User: What surface does this minibinder cover on its target, an ASCH domain-containing protein from Euryarchaeota?

Target: MMTEKKKGLIVREPYATLIVEGEKVWEIRKSRTKIRGEVLIISNGKAIGKAELVDVLGPFSPEELAEHFDKHRAEPEFLKEYSNGKPLYAWVFKNAEKFEKPKEVEMAKGVQIWANVVLKD

Starting binder: MKSLLYKFQLMIKMAEKRFGDNPEVFREAYRYFRANREKFKKMNEEEAKEEIEKFLKELEKKLQ

Co-folded model of the target and the binder:
Amino acid sequence: MMTEKKKGLIVREPYATLIVEGEKVWEIRKSRTKIRGEVLIISNGKAIGKAELVDVLGPFSPEELAEHFDKHRAEPEFLKEYSNGKPLYAWVFKNAEKFEKPKEVEMAKGVQIWANVVLKD
Amino acid sequence: MKSLLYKFQLMIKMAEKRFGDNPEVFREAYRYFRANREKFKKMNEEEAKEEIEKFLKELEKKLQ
């Protein structure tokens, strides 16, 4: 049986939950990415759903992002501290889907952003 | 005095410790903190811990 590796995006709570539920369509990061397509959303070491990464927007200042709260759901004060004076980027998601139950995954320890994951049952 | 972000992250951490990885708890903590952010801005770390603990105890009762 061939083991399939998938891209997993590591996201902190509560934002991981908001992404898979479709309430948060912009994930705010300090860098761009060239990765596109379906990714698993990893929360606390488990895959809680999936979404399609379709675009990357930016650069933004925290002040510019304050006008887009409905997209990213982060308090302006959080973004200002997170940015530490550097530009921010919006990773744009569509087609979010929450799994009925979190799925166990195998992935390398210590990864912070992208993980190559193998789903376990 | 600790930042608003620090207090928010503290609340999420305390919620994870008490309830594990529960999406409903994360949504409730998010909503609670946003509704009370002006109060949290004025709190030092010990006051914030006390407020968070009170909220989590009340939330636990609701989920029982």

Reply: Two binder helices cover a largely nonpolar patch formed by the target's P14, Y15, L18 and F78, bordered by glutamates. All structures and effects on binding here are computational predictions, not experimental measurements.

User: What does the first trial, L5M, do?

Reply: L5, in the binder's first helix, touches target F78 and E81. The mutant ranks better and becomes the reference, the design on which further mutations are made and judged. Methionine keeps the same partners, perhaps fitting them more flexibly.

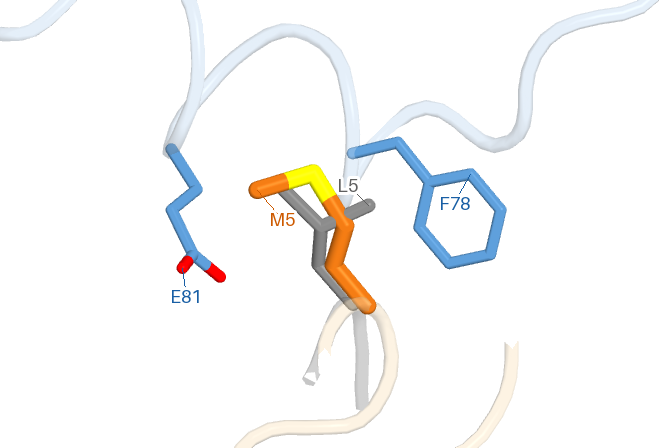
L5M beside target F78 and E81, with the old side chain gray, the new one orange and target residues blue. Throughout, dashed lines are the polar contacts of just the one model drawn; some don't hold up in repeat predictions, and the text doesn't count them.

User: And F8W?

Reply: F8, also in the first helix, nestles against target P14, Y15 and F78. Computed binding drops sharply. No reliable binding arrangement emerges; tryptophan may be too bulky.

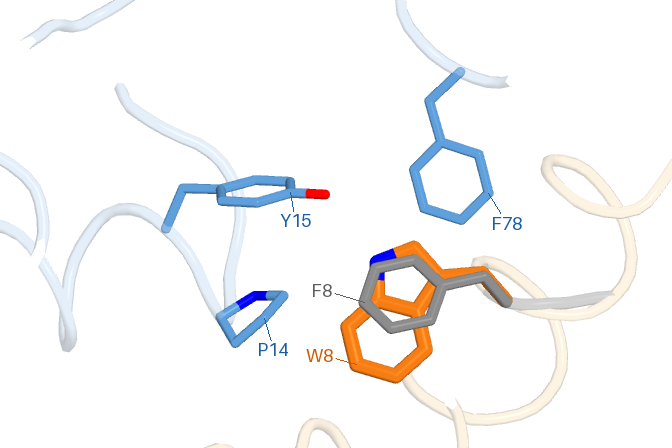
F8W superimposed on the earlier pose, with target P14, Y15 and F78.

User: What about F8M/F26N?

Reply: This changes F8 along with second-helix F26, which touches target E13 and P14. The pair ranks far worse and cannot be placed with confidence. Losing both rings probably removes nonpolar contact, but their effects cannot be separated.

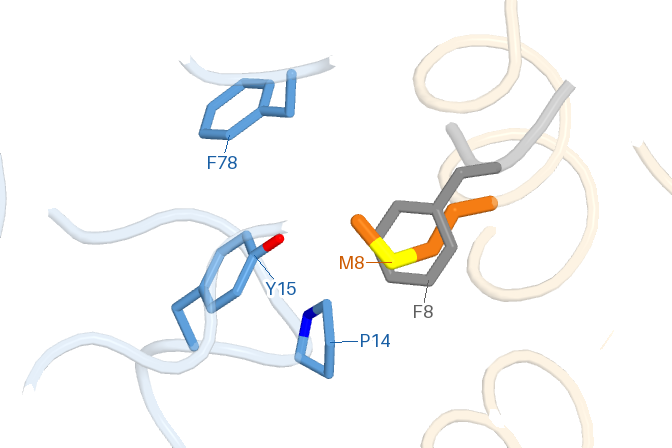
F8M with target P14, Y15 and F78.

User: How does P23Y fare?

Reply: P23, in the second helix, only grazes target T17 and E21. The modelled interface deteriorates greatly. Tyrosine reaches target I48 and P102, contacts that do not explain the loss.

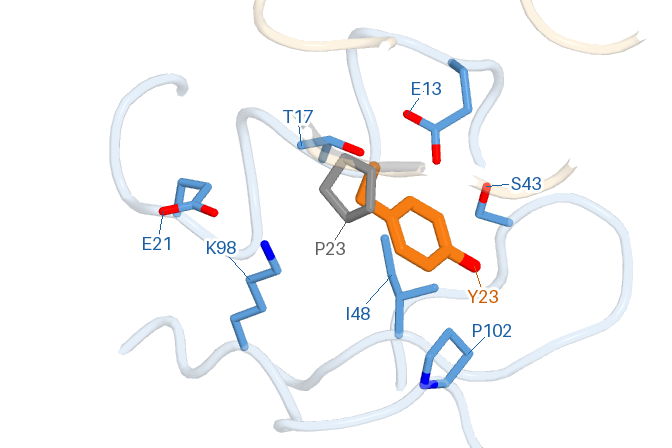
P23Y among target E13, T17, E21, S43, I48, K98 and P102.

User: And E16G/P23H?

Reply: The same proline changes together with first-helix E16, which hydrogen-bonds to target N44. This ranks worse. Histidine meets target T17, I48 and K98, hydrogen-bonding to the last, while glycine makes no lasting contact. The lost bond or a looser helix may contribute, though neither mutation is isolated.

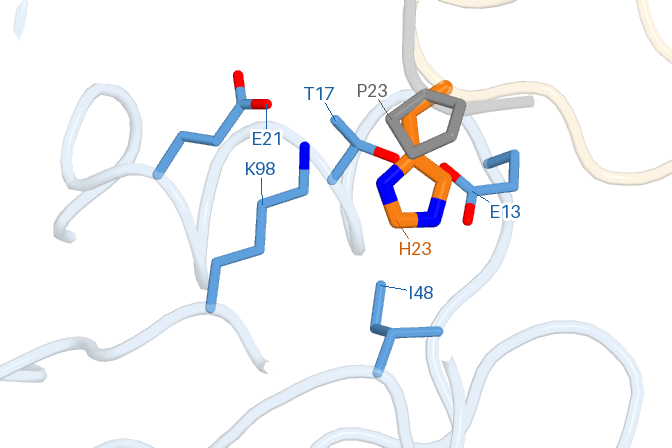
P23H near target E13, T17, E21, I48 and K98.

User: What happens with D21F/F26Y?

Reply: Binder loop residue D21 touches and hydrogen-bonds to target N44, while F26 lies against target E13 and P14. The pair is predicted to bind far more tightly and becomes the reference. F21 reaches target I48 and P102, and Y26 keeps the old ring's partners. Binder P23 settles against target T17, while R27 and Y30 ease off target E21 and L18, respectively. New hydrophobic burial is a plausible cause, but either mutation could be responsible.

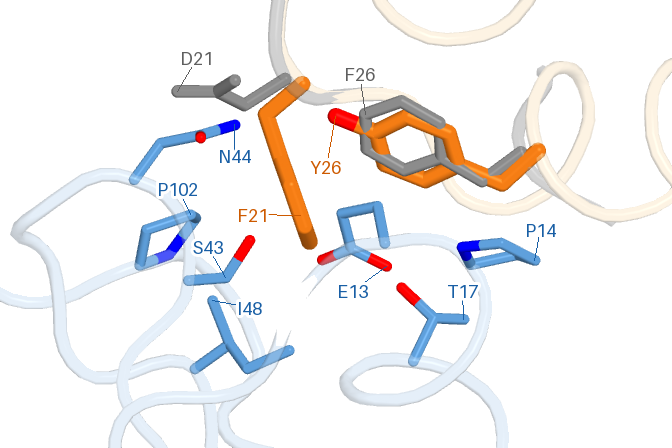
D21F/F26Y with target E13, P14, T17, S43, N44, I48 and P102.

User: What does F8I do?

Reply: It replaces the ring lying against target P14, Y15 and F78. Computed binding goes down steeply. Isoleucine misses target Y15, and binder F33 loses target F78. Despite new contacts from binder Q9 and F21, the shorter, branched chain apparently underfills the site.

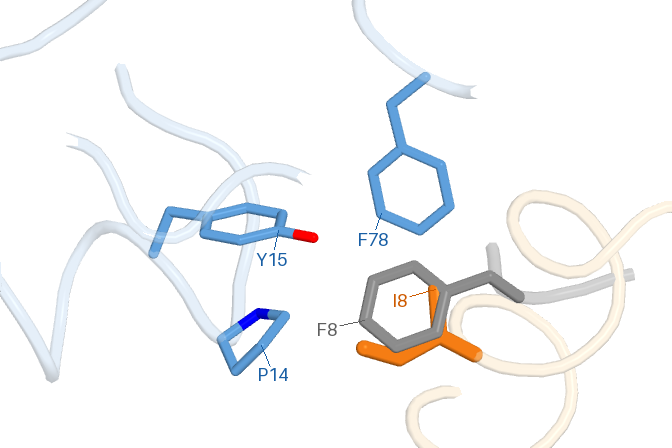
F8I beside target P14, Y15 and F78.

User: And F8Y?

Reply: This adds a hydroxyl to that same ring, and it ranks far worse. Its partners stay the same, while binder Y30 regains target L18 and P23 loses target T17. The contacts offer no clear explanation, though burying a hydroxyl may be costly.

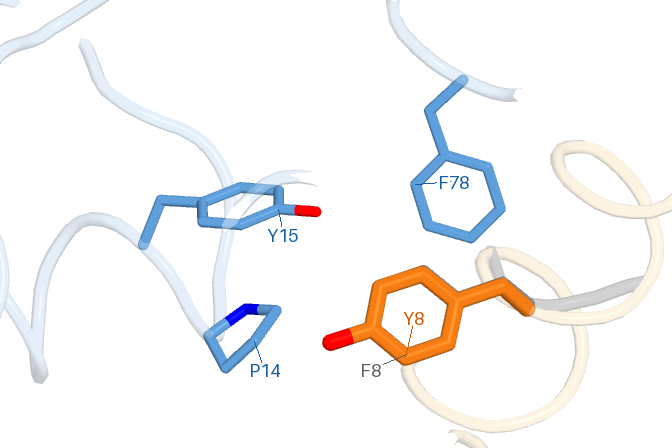
F8Y beside target P14, Y15 and F78.

User: How about I12S?

Reply: First-helix I12 rests on target E13 and P14. The mutant is predicted to bind much more weakly. Serine hydrogen-bonds to the backbone of target E13, which probably cannot repay the lost nonpolar contact. Binder F33 also leaves target F78.

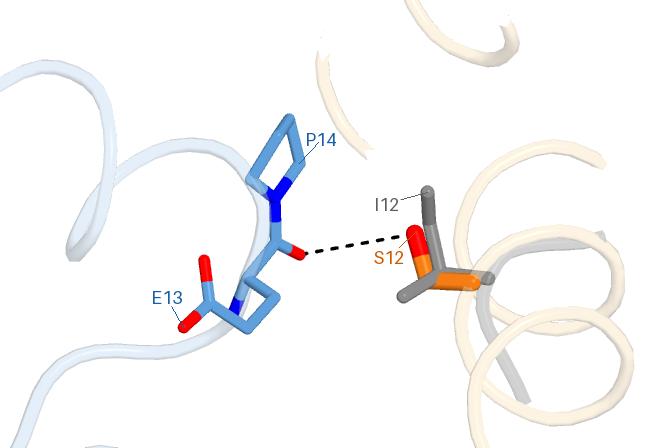
I12S with target E13 and P14.

User: What comes of Y30V?

Reply: Second-helix Y30 touches target P14 and hydrogen-bonds to the backbone of target R73. The modelled interface deteriorates badly. Valine retains P14 but loses the bond, and binder F21 leaves target I48 and P102, suggesting that the binder shifts without the ring.

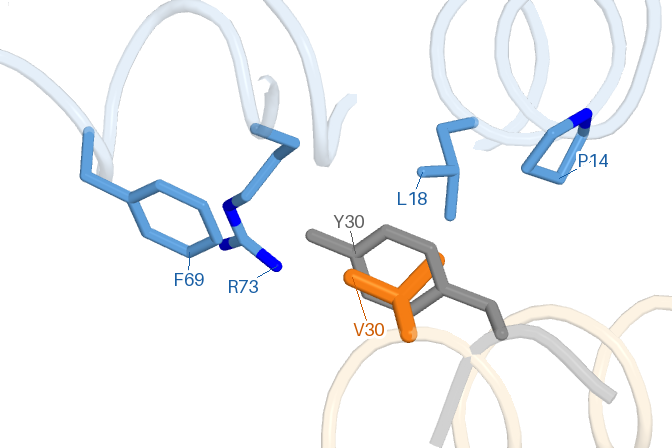
Y30V among target P14, L18, F69 and R73.

User: And L4I/Y26D?

Reply: First-helix L4 contacts target E77 and F78; Y26 contacts target E13 and P14. This ranks far worse, with no dependable placement. Aspartate may be repelled by target E13, although L4I could also contribute.

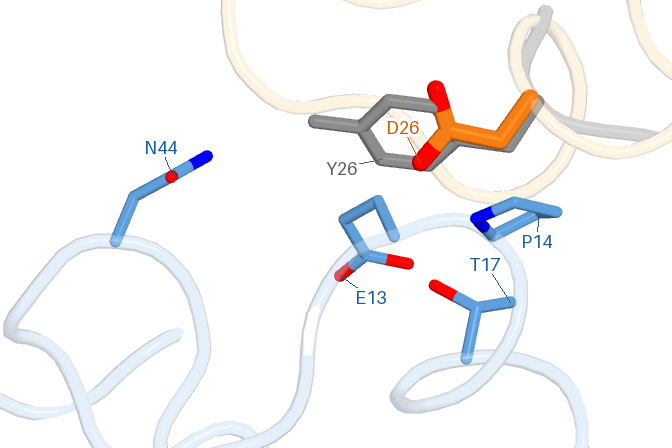
Y26D superimposed on the earlier pose, with target E13, P14, T17 and N44.

User: What about Y30Q?

Reply: It replaces the tyrosine linking target P14 and the R73 backbone. Computed binding falls a long way. Glutamine preserves both interactions, so the contacts alone do not explain it. Taken with valine, this suggests that the broad aromatic ring matters.

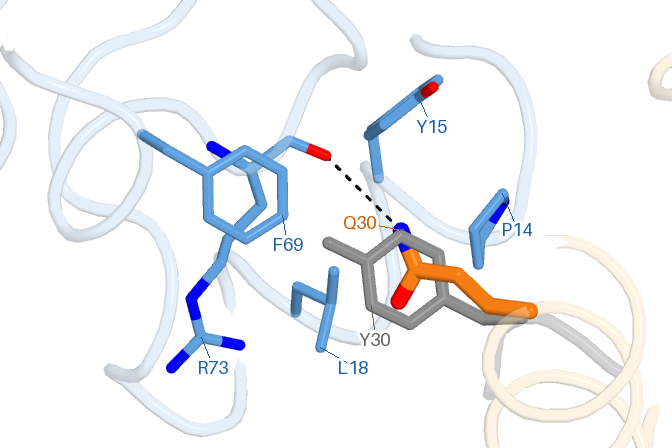
Y30Q among target P14, Y15, L18, F69 and R73.

User: How does I12K fare?

Reply: Lysine replaces the isoleucine on target E13 and P14, and predicted binding is far weaker. It hydrogen-bonds to the E13 backbone without forming a salt bridge, while binder F8 loses target Y15 and Y26 loses target P14. As with serine, a polar group seems a poor substitute for a hydrophobic one.

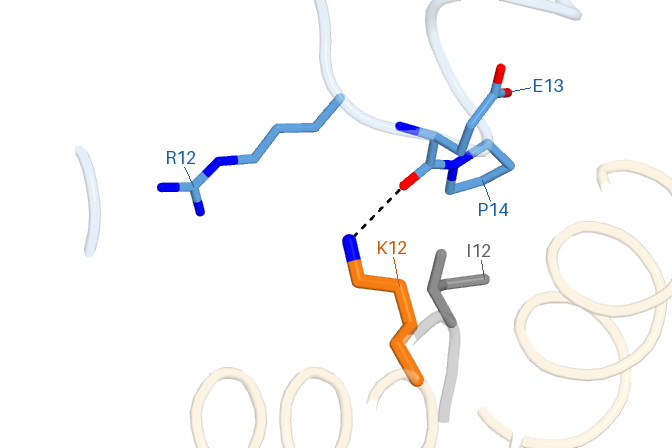
I12K near target R12, E13 and P14.

User: And P23Y on the present reference?

Reply: Binder P23 now rests against target T17. The modelled interface improves, making this the reference. Tyrosine contacts target T17, I48 and K98 and hydrogen-bonds to the backbones of target I48 and F99. Binder Y26 also gains target T17. The same mutation ranks far worse before D21F/F26Y, so context matters: perhaps F21, occupying the surface by target P102, steers the tyrosine into a different position.

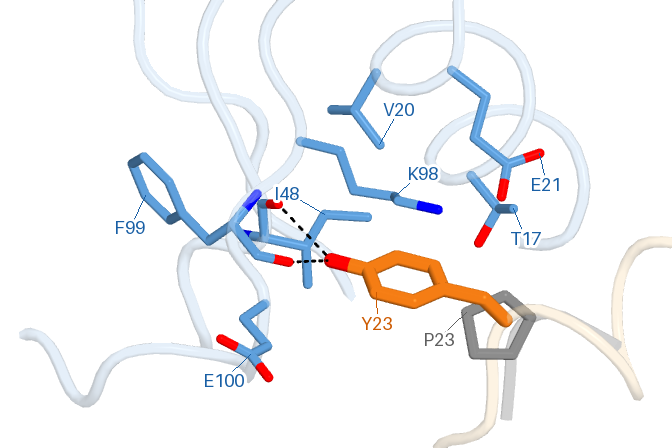
P23Y among target T17, V20, E21, I48, K98, F99 and E100.

User: What does R27K do?

Reply: Second-helix R27 forms a salt bridge with target E21 but sits near the likewise positive target K98. Computed binding is essentially unchanged, so the reference keeps arginine. Lysine holds the bridge and avoids K98, suggesting that this repulsion matters little.

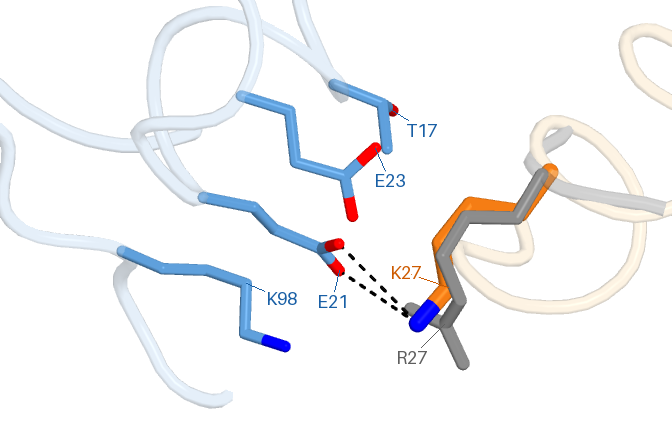
R27K near target T17, E21, E23 and K98.

User: And S3N/Y23V?

Reply: Binder loop residue S3 hydrogen-bonds to target E81, and Y23 spans target T17, I48 and K98. The pair ranks far worse. Asparagine keeps its bond, whereas valine touches only T17 and loses tyrosine's backbone bonds. That points toward Y23V without isolating it.

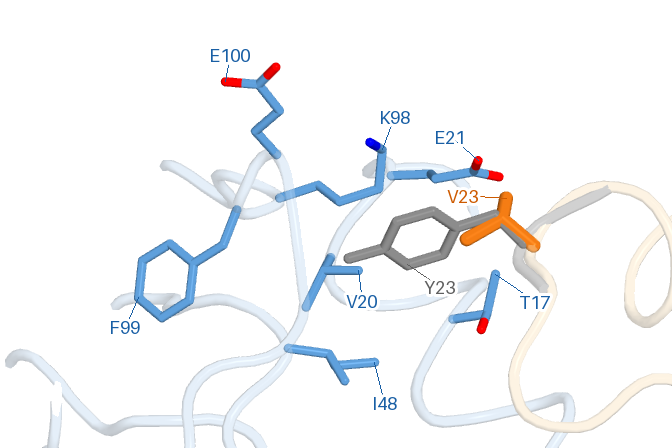
Y23V among target T17, V20, E21, I48, K98, F99 and E100.

User: Which design ranks best overall?

Reply: The one carrying L5M/D21F/P23Y/F26Y, which has a confidently modelled interface and is predicted to bind far more tightly than the start.

Final binder: MKSLMYKFQLMIKMAEKRFGFNYEVYREAYRYFRANREKFKKMNEEEAKEEIEKFLKELEKKLQ

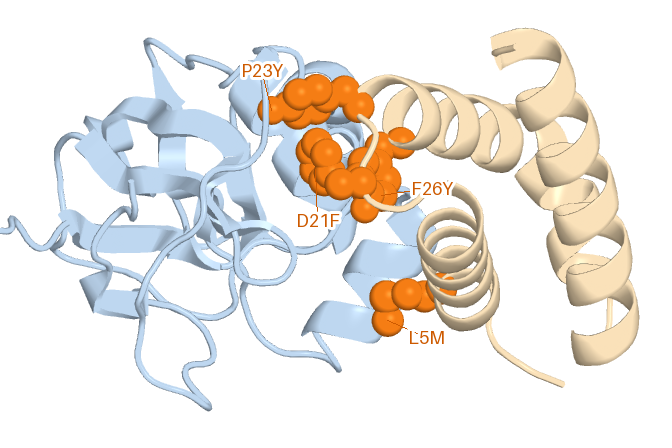
The final complex, with the target pale blue, the binder pale orange and side chains changed from the start as orange spheres.

User: What does this target want from a binder?

Reply: The predictions favor a closely fitted nonpolar core over target P14, Y15 and F78: phenylalanine at binder position 8, isoleucine at 12 and tyrosine at 30, with methionine preferred to leucine at 5. They also favor aromatic coverage extending toward target I48 and P102, through F21 introduced together with Y26, and, with that pair present, Y23 bonding to the target backbone. At the rim, arginine or lysine at 27 pairs with target E21; binder R34, R37 and K41 form salt bridges with target E75 or E77, though no trial tests them.

The predictions disfavor resizing or hydroxylating binder F8, putting polar side chains at 12, and removing the ring at 30. Designs losing the rings at 23 or 26 also rank far worse, though always with a second mutation. In these models, a hydrogen bond alone does not replace a well-fitted hydrophobic surface in the core.